# Side-chain changes in a nanobody against a Nocardia phage tail assembly protein

The target, a phage tail assembly protein from Nocardia: MTSPAAGKFAQPAPVKDDFTYTVDGTDIVLPSLSYLKPGLVRRIRRLGDVDAMYTLLELSLTVDALAALDEMEPDAYHEFLEAWRAHSGLSLGES

The starting nanobody: EVQLVESGGGLVQPGGSLRLSCAASGFPLRYYSMSWVRQAPGKGLEWIGRINIFGILLYNPSLKSLVTISRDNSKNTLYLQMNSLRAEDTATYYCAREPPDALPSDDFLDALDYWGQGTTVTVSS

This is the structural model for those sequences.
């Protein structure tokens, strides 16, 4: 049982749930960026941030889901990435 | 304006410990991979380690047992803890930022776009 005041001061737990998103009728499912399996961490730990993100997409998505992402307008793609970051607890609101 | 300001350097005896700080302004630290780099007098740049946007740490294998990198996003500050310091650790220590679109490289130094002015650590008896 938590009170509202206690909830305000608690440290947030890592977001563990998969991120889901729909692109042009295609559903995609991605891991939370704050709860990556050790094998994924090992794969991306030496990569620059953009390459790490694309590697996660390629390792996590079907060919059809990747194709749908590849056809997004740049603004829509940016919105998708920000949604994934926000779901994962990586947005600016944490400070 | 992006700024990185290192502090905490100074004179320390061999075997001592020191924590360096890197205060970031003009950008939220949590959204960028950050590195610590050092340069001993008369030597080239030596990469120490990196913390990425996911919090994943990677260290230079030769320094891994001597250093710990951490980040405090609420203070927008990066830290380098150094232990068991030796005379050969005398150097100017820099923090540096990696742009999000950096290309893959085995040499993390090539990716760094903004550098602080450095803080000097002298390890001497």
């Amino acid at each position: 049982m938590t009170s509202p005041a206690a909830g305000k001061f608690a440290q947030p737990a890592p977001v563990k749930d998969d991120f889901t998103y729909t692109v042009d009728g295609t559903d995609i499912v991605l891991p939370s960026l704050s709860y990556l399996k050790p094998g994924l961490v090992r794969r991306i730990r030496r990569l620059g941030d953009v390459d790490a993100m694309y590697t996660l997409l390629e390792l996590s998505l079907t060919v059809d889901a990747l194709a749908a992402l590849d056809e997004m307008e740049p603004d829509a793609y940016h919105e998708f990435l920000e949604a994934w970051r926000a779901h994962s607890g990586l947005s600016l609101g944490e400070s | 304006e992006v700024q990185l300001v290192e502090s905490g350097g100074g004179l320390v005896q061999p075997g001592g410990s020191l924590r360096l700080s890197c205060a970031a302004s003009g950008f939220p630290l949590r959204y960028y991979s950050m590195s610590w780099v050092r340069q001993a007098p008369g030597k080239g740049l030596e990469w120490i380690g990196r913390i990425n946007i996911f919090g994943i740490l990677l260290y230079n294998p030769s320094l891994k047992s001597l250093v710990t990198i951490s980040r405090d996003n609420s203070k927008n500050t990066l830290y380098l803890q150094m232990n068991s310091l030796r005379a050969e650790d005398t150097a100017t220590y820099y923090c540096a930022r990696e742009p999000p679109d950096a290309l893959p490289s085995d040499d993390f130094l090539d990716a760094l776009d903004y550098w602080g002015q450095g803080t000097t650590v002298t390890v001497s008896s």

All structures and outcomes here were computed predictions, not laboratory measurements.

## Ile53 to Lys and Ile56 to Leu

The first design changed Ile53 to Lys and Ile56 to Leu, both in the binder's CDR2. The starting nanobody could not be placed reliably on the target, so neither isoleucine had known contacts.

The pair was predicted to impair binding, and the start remained the running best. The variant also lacked a reliable pose, leaving no contacts to explain the decline.

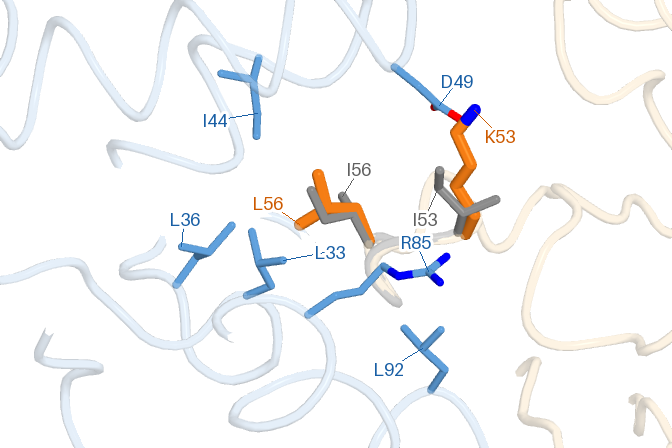
Ile53 to Lys and Ile56 to Leu, with old side chains in gray, new ones in orange, and target residues, including Ile44 and Asp49, in blue. Dashes in these pictures mark polar contacts in a single prediction; the text follows the consensus of the predictions, so the two can differ.

## Tyr31 to Arg and Pro104 to Asn

Again from the start, Tyr31 to Arg altered CDR1 and Pro104 to Asn altered CDR3. Neither old residue had a contact that could be trusted.

As a result of these changes, predicted affinity increased, and this design became the running best. A credible pose emerged, with Arg31 against target His78. Asn104 rested on target Leu47 and hydrogen-bonded to target Asp51 and the backbone of target Gly48. An amide can donate hydrogen bonds that proline cannot, which may have helped, although neither change was tested alone.

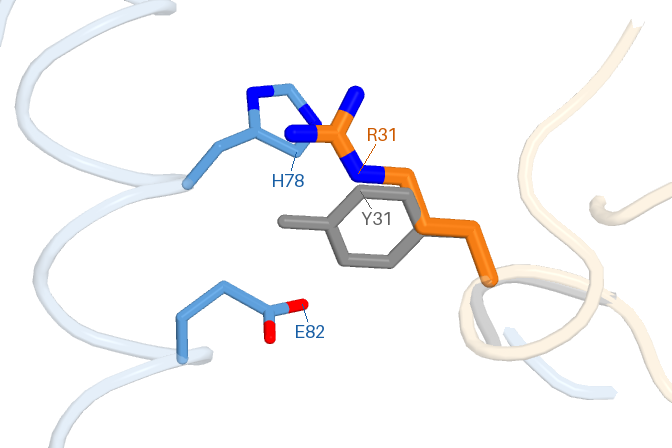
Tyr31 to Arg beside target His78 and Glu82.

## Arg50 to Leu and Leu58 to Gln

Consider Arg50 to Leu with Leu58 to Gln, in CDR2. Arg50 had hydrogen-bonded to the target backbone at Arg45 and Leu47 and formed a salt bridge with target Asp49, while Leu58 lay against target Arg46.

Relative to the running best, modelled affinity was sharply lowered, and no dependable pose remained. Leucine can supply neither the charge nor the side-chain hydrogen bonds of arginine, a plausible cause, though Gln58 may have contributed.

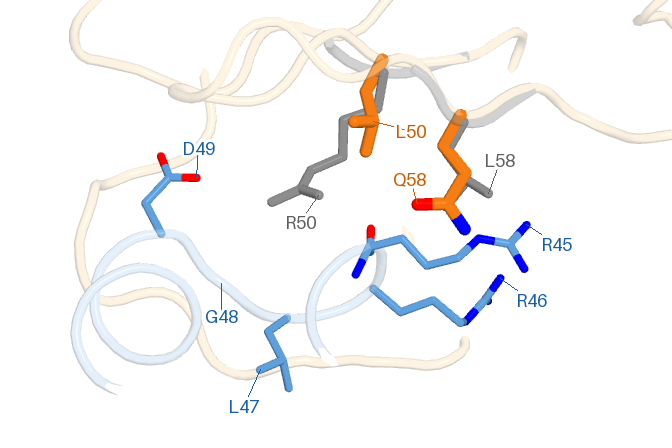
Arg50 to Leu and Leu58 to Gln along target residues Arg45 through Asp49.

## Phe54 to Ile and Leu57 to Thr

This design combined Phe54 to Ile and Leu57 to Thr in CDR2. The Phe54 ring had nestled among the target's Leu33, Ile44, Ala52, Met53 and Leu56, and binder Leu57 had touched target Ser95.

The changes were expected to impair binding severely. The binder's placement became uncertain, perhaps because the smaller, branched isoleucine could not fill a hydrophobic pocket that suited a flat ring. Any effect of Thr57 could not be separated out.

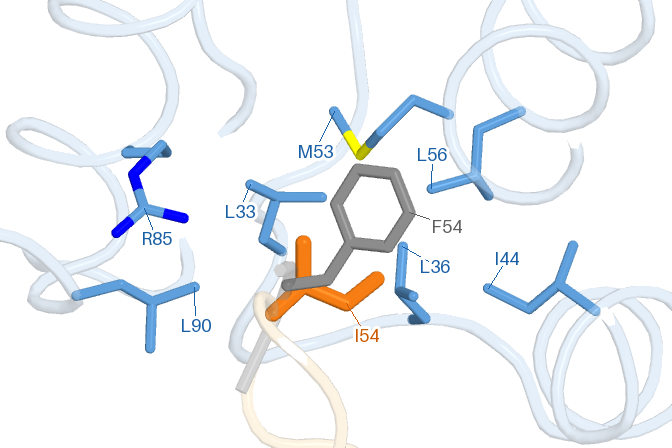
Phe54 to Ile among target Leu33, Ile44, Met53 and Leu56.

## Gly55 to Asp and Ile56 to Leu

Also in CDR2 came Gly55 to Asp and Ile56 to Leu. Gly55 had only grazed target Glu94 and Ser95, whereas Ile56 leaned on target Ile44 and Arg45.

With both changes, computed affinity roughly held, and neither was carried forward. Asp55 met target Leu90, binder Leu56 touched target Val41 and Ile44, and binder Pro100 gained a backbone hydrogen bond to target Asp49. The new contacts seemed to be worth about as much as the old.

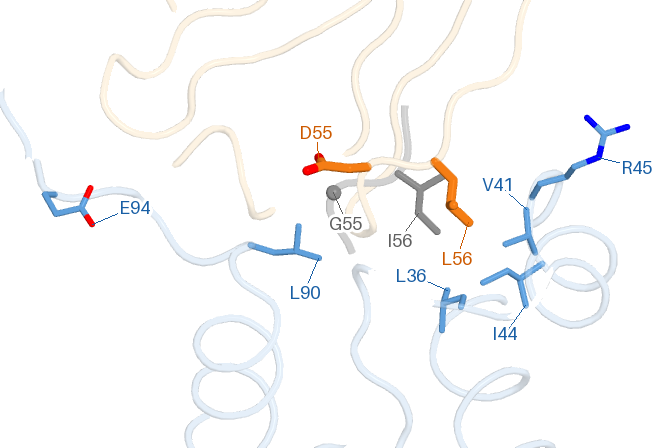
Gly55 to Asp and Ile56 to Leu near target Val41, Ile44, Arg45 and Leu90.

## Arg50 to Gln and Ile51 to His

Take Arg50 to Gln with Ile51 to His. In CDR2, Arg50 had held target Asp49 and the nearby target backbone, and Ile51 had rested against target Glu94.

Compared with the running best, expected affinity was greatly lowered, and the complex could not be modelled with confidence. Glutamine can donate hydrogen bonds but is shorter and neutral, so polarity alone may not have sufficed. His51 was another possible cause.

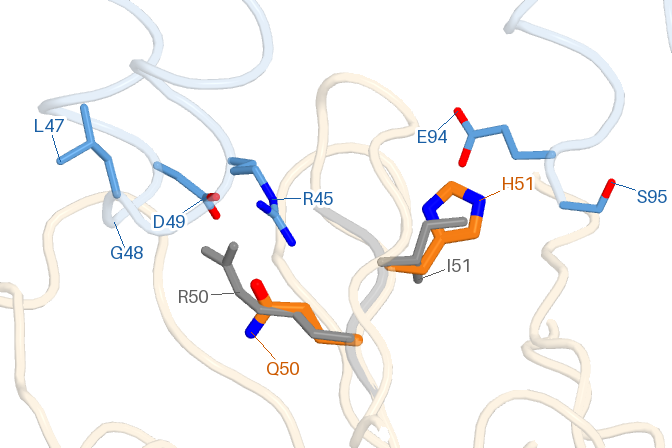
Arg50 to Gln and Ile51 to His with target Arg45, Leu47, Asp49 and Glu94.

## Tyr32 to Asp and Asp106 to Gly

Tyr32 to Asp in CDR1 accompanied Asp106 to Gly in CDR3. The old residues had only brushed target Asp49 and Arg46, respectively.

As a result of the pair, predicted affinity decreased, and the pose became unreliable. Such faint contacts explained little, although Asp32 might have been repelled by target Asp49, and Gly106 removed a negative charge near target Arg46.

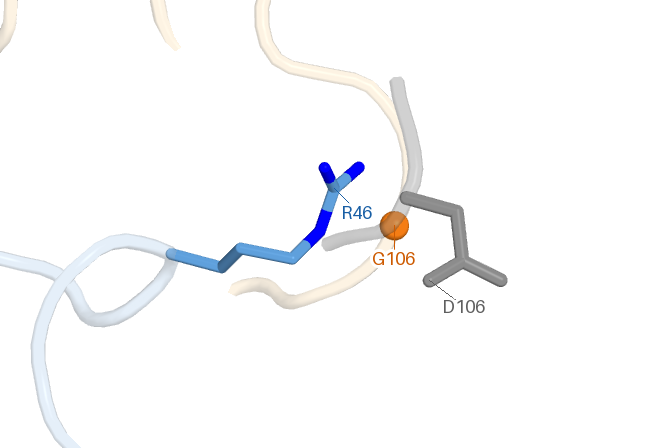
Asp106 to Gly beside target Arg46.

## Arg31 to Lys and Ser33 to Lys

CDR1 received Arg31 to Lys and Ser33 to Lys. Arg31 had touched target His78, and Ser33 had hydrogen-bonded to target Asp49 through both its backbone and its side chain.

These changes were predicted to weaken binding greatly, and no convincing pose was found. Lysine near an aspartate might look attractive, but its long chain may not have fitted where the small serine sat. The change at position 31 could also have mattered.

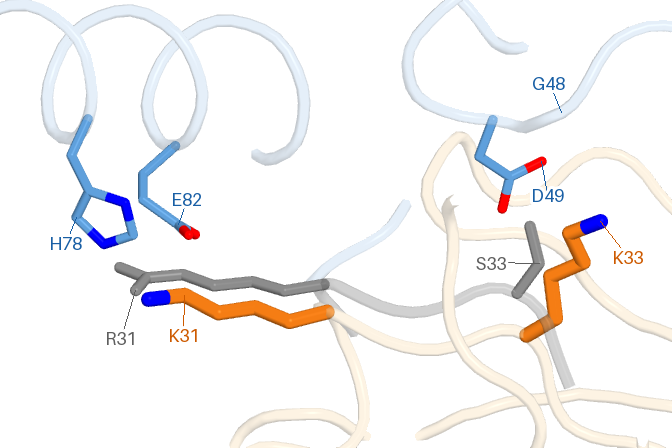
Arg31 to Lys and Ser33 to Lys near target Gly48, Asp49, His78 and Glu82.

## Arg50 to Gly and Asp106 to Tyr

Consider next Arg50 to Gly with Asp106 to Tyr. Arg50 had bonded to the target's Arg45, Leu47 and Asp49, while Asp106 scarcely reached target Arg46.

Against the running best, computed affinity was lowered by a wide margin, with no trustworthy pose. Tyr106 may have played a part, but leucine, glutamine and glycine at position 50 had all accompanied large losses, suggesting that arginine's reach and charge mattered.

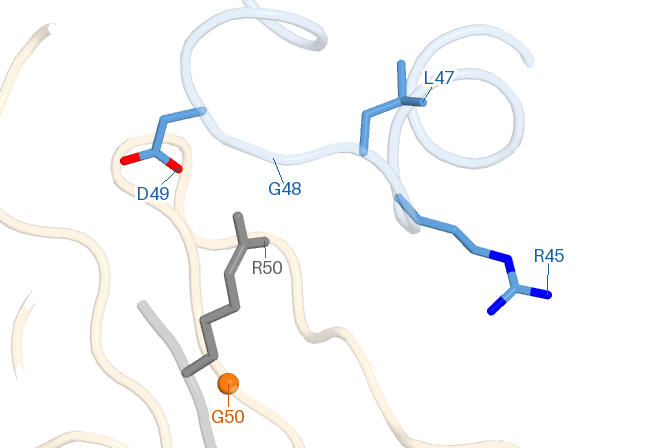
Arg50 to Gly facing target Arg45, Leu47, Gly48 and Asp49.

## Ala102 to Tyr

The single change Ala102 to Tyr enlarged a CDR3 residue that had lightly touched target Gly48.

As a result, modelled affinity decreased. The binder could no longer be positioned reliably. The old contact gave little explanation, though a bulky ring may have disturbed the loop's shape.

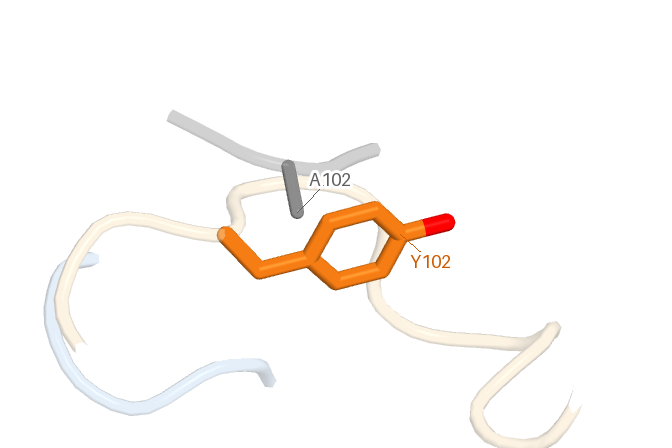
Ala102 to Tyr, with no target residue near enough to be drawn.

## Arg30 to Asp and Leu103 to Arg

Arg30 to Asp reversed a charge in CDR1, and Leu103 to Arg added one in CDR3. Arg30 had formed a salt bridge with target Glu82, while Leu103 had no persistent target partner.

Together they were predicted to improve binding, and both entered the running best. The pose shifted, and Asp30 made a salt bridge and a backbone hydrogen bond with target Arg85 while touching target Leu92. Binder Arg31 settled against target Arg85 despite their like charges, and Pro100 gained a backbone hydrogen bond to target Asp49. Arg103 found no lasting contact, but an indirect contribution could not be excluded.

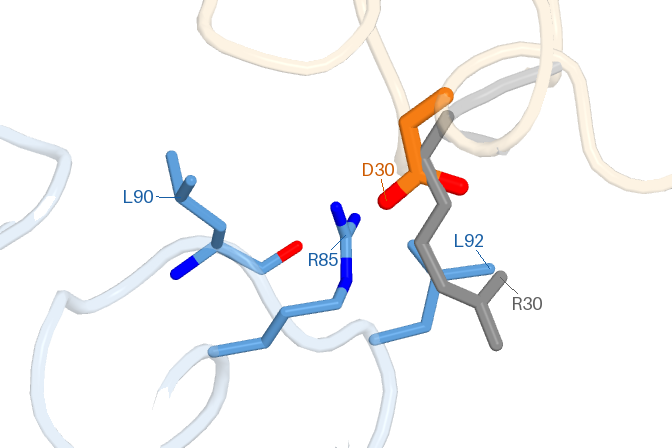
Arg30 to Asp near target Arg85, Leu90 and Leu92.

## Arg50 to Gly and Pro100 to Ser

Now take Arg50 to Gly with Pro100 to Ser. Arg50 had hydrogen-bonded to the target backbone at Arg45 and Leu47. In CDR3, the backbone of Pro100 had paired with that of target Asp49 and Val50.

Relative to the running best, predicted affinity was steeply lowered, and the pose was uncertain. Losing arginine's hydrogen bonds was again a likely factor, and serine may have loosened a backbone that proline held in position.

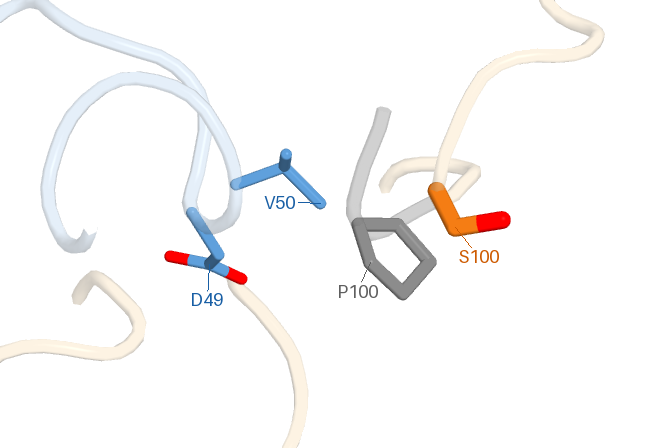
Pro100 to Ser beside target Asp49 and Val50.

## Asp30 to Ser

Asp30 to Ser was made alone in CDR1. The aspartate had touched target Leu92 and held target Arg85 through a salt bridge and a backbone hydrogen bond.

As a result of this change, expected affinity increased greatly, giving a new running best. Ser30 kept the backbone bond, hydrogen-bonded to target Arg85 and Glu94, and lay against that glutamate. Binder Arg31 also gained a salt bridge to target Glu94. A small neutral hydroxyl likely suited this patch of mixed charge because it could engage both partners, whereas aspartate or arginine would repel one.

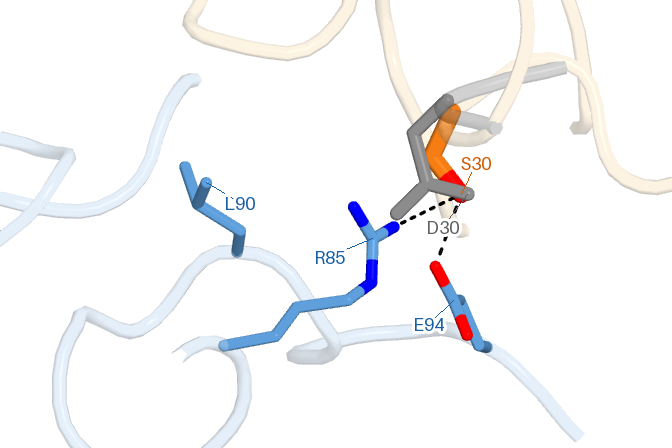
Asp30 to Ser with target Arg85, Leu90 and Glu94.

## Arg31 to Tyr

Arg31 to Tyr restored the starting residue. The arginine had formed salt bridges with target Glu82 and Glu94 while lying against target Arg85.

The change was expected to impair binding severely. Tyr31 touched target Glu82 and Arg85 and hydrogen-bonded to the former, but the pose shifted. Binder Ser30 lost target Glu94, and framework Arg19 lost target Phe9. A neutral ring apparently could not replace a positive charge spanning two glutamates.

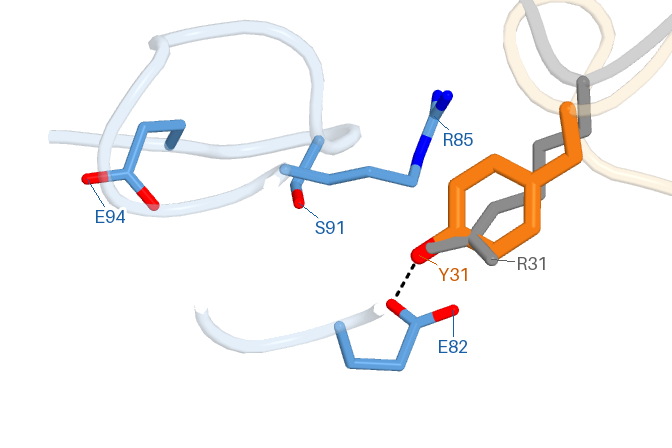
Arg31 to Tyr among target Glu82, Arg85 and Glu94.

## Pro100 to Trp and Ala102 to Gly

Consider Pro100 to Trp with Ala102 to Gly in CDR3. Pro100 had made backbone hydrogen bonds to target Asp49 and Val50, and Ala102 had skimmed target Gly48.

Modelled affinity fell far below that of the running best. Trp100 pressed on the same two residues without those bonds, and Gly102 had no stable contact. Arg31 gained a contact with target His78, while Ser30 stopped packing against target Glu94. Bulk seemed a poor substitute for backbone pairing, though glycine's flexibility may also have cost something.

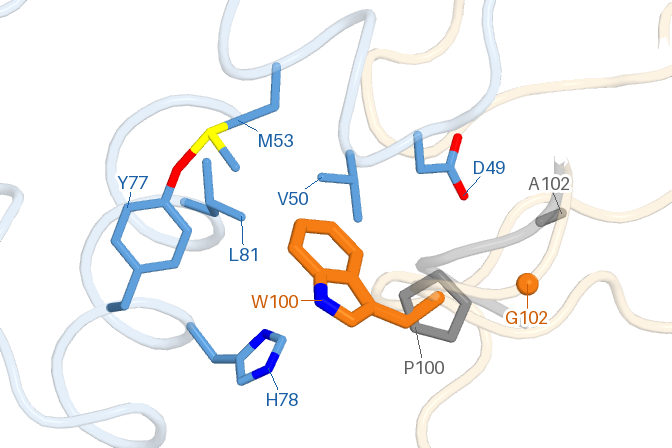
Pro100 to Trp and Ala102 to Gly near target Asp49, Val50, Met53 and His78.

## Phe54 to Ile

Here Phe54 to Ile was made by itself. The ring had occupied the pocket formed by the target's Leu33, Ile44, Ala52, Met53 and Leu56.

As a result, computed affinity decreased sharply, and no reliable pose survived. This isolated the change earlier paired with Leu57 to Thr, and suggested that the pocket needed the ring's size and shape as well as its hydrophobicity.

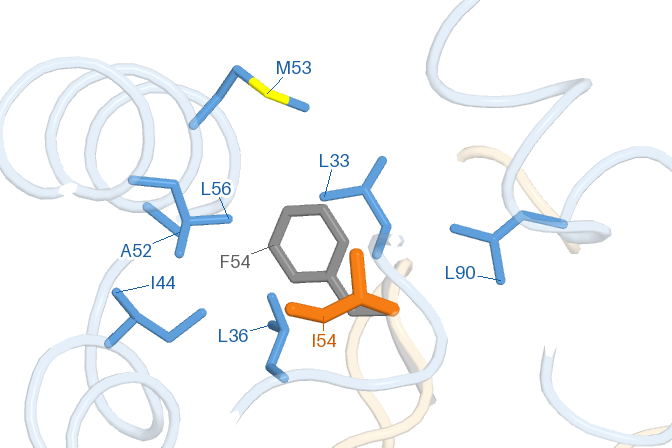
Phe54 to Ile surrounded by target Leu33, Ile44, Ala52, Met53 and Leu56.

## Arg31 to Ser and Phe108 to Gly

Arg31 to Ser and Phe108 to Gly trimmed CDR1 and CDR3. Arg31 had bridged target Glu82 and Glu94 alongside target Arg85, and Phe108 had rested on target Arg46.

The pair was predicted to weaken binding greatly. Ser31 hardly reached target Arg85, and Gly108 kept no regular contact. Ser30 lost a hydrogen bond to target Arg85, while framework Arg19 and Asn73 parted from target Phe9 and Gly93, respectively. Losing both the salt bridges and the aromatic packing may have loosened the wider interface.

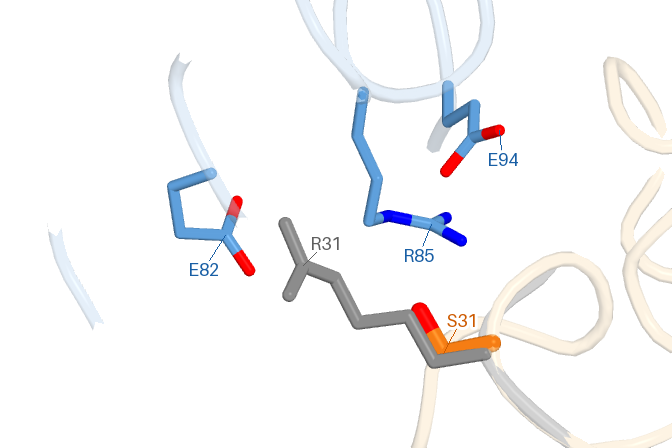
Arg31 to Ser near target Glu82, Arg85 and Glu94.

## The overall best design

The best design carried Arg30 to Ser (by way of Asp), Tyr31 to Arg, Leu103 to Arg and Pro104 to Asn. It had a confidently modelled interface and was predicted to bind far better than the start.

Its sequence: EVQLVESGGGLVQPGGSLRLSCAASGFPLSRYSMSWVRQAPGKGLEWIGRINIFGILLYNPSLKSLVTISRDNSKNTLYLQMNSLRAEDTATYYCAREPPDARNSDDFLDALDYWGQGTTVTVSS

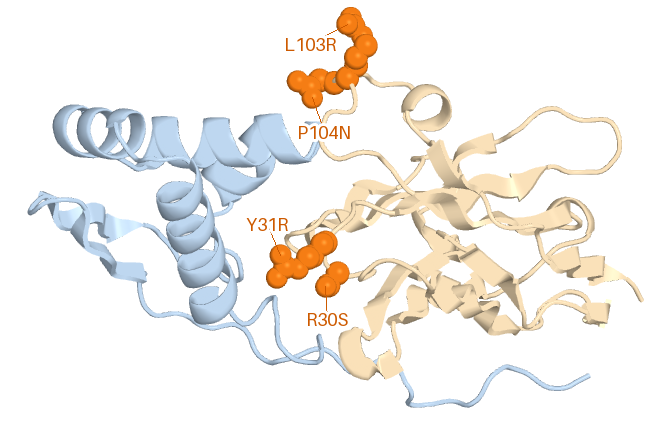
The whole final complex, with the target in pale blue, the binder in pale orange, and side chains that differ from the start as orange spheres.

## What the predictions favored

The predictions favored an aromatic ring at binder position 54, filling the target's hydrophobic pocket, with an aliphatic residue at binder position 56. Along the target stretch from Arg45 to Asp51, they favored precise hydrogen bonding from the binder's long, positive Arg50, small Ser33, Pro100 backbone and Asn104 amide. Binder Leu58, Asp106 and Phe108 surrounded target Arg46. Apart from Phe54, these preferences were inferred from contacts and paired changes.

Opposite the target's Glu82, Arg85 and Glu94, single changes supported a small neutral hydroxyl at binder position 30 and arginine at 31. Framework contacts, including those with target Phe9, completed the interface but were never varied.

The predictions argued against shrinking Phe54, removing the charge of Arg31 or putting a bulky ring at position 102. Every design that replaced Arg50, Ser33 or Pro100 also fared far worse.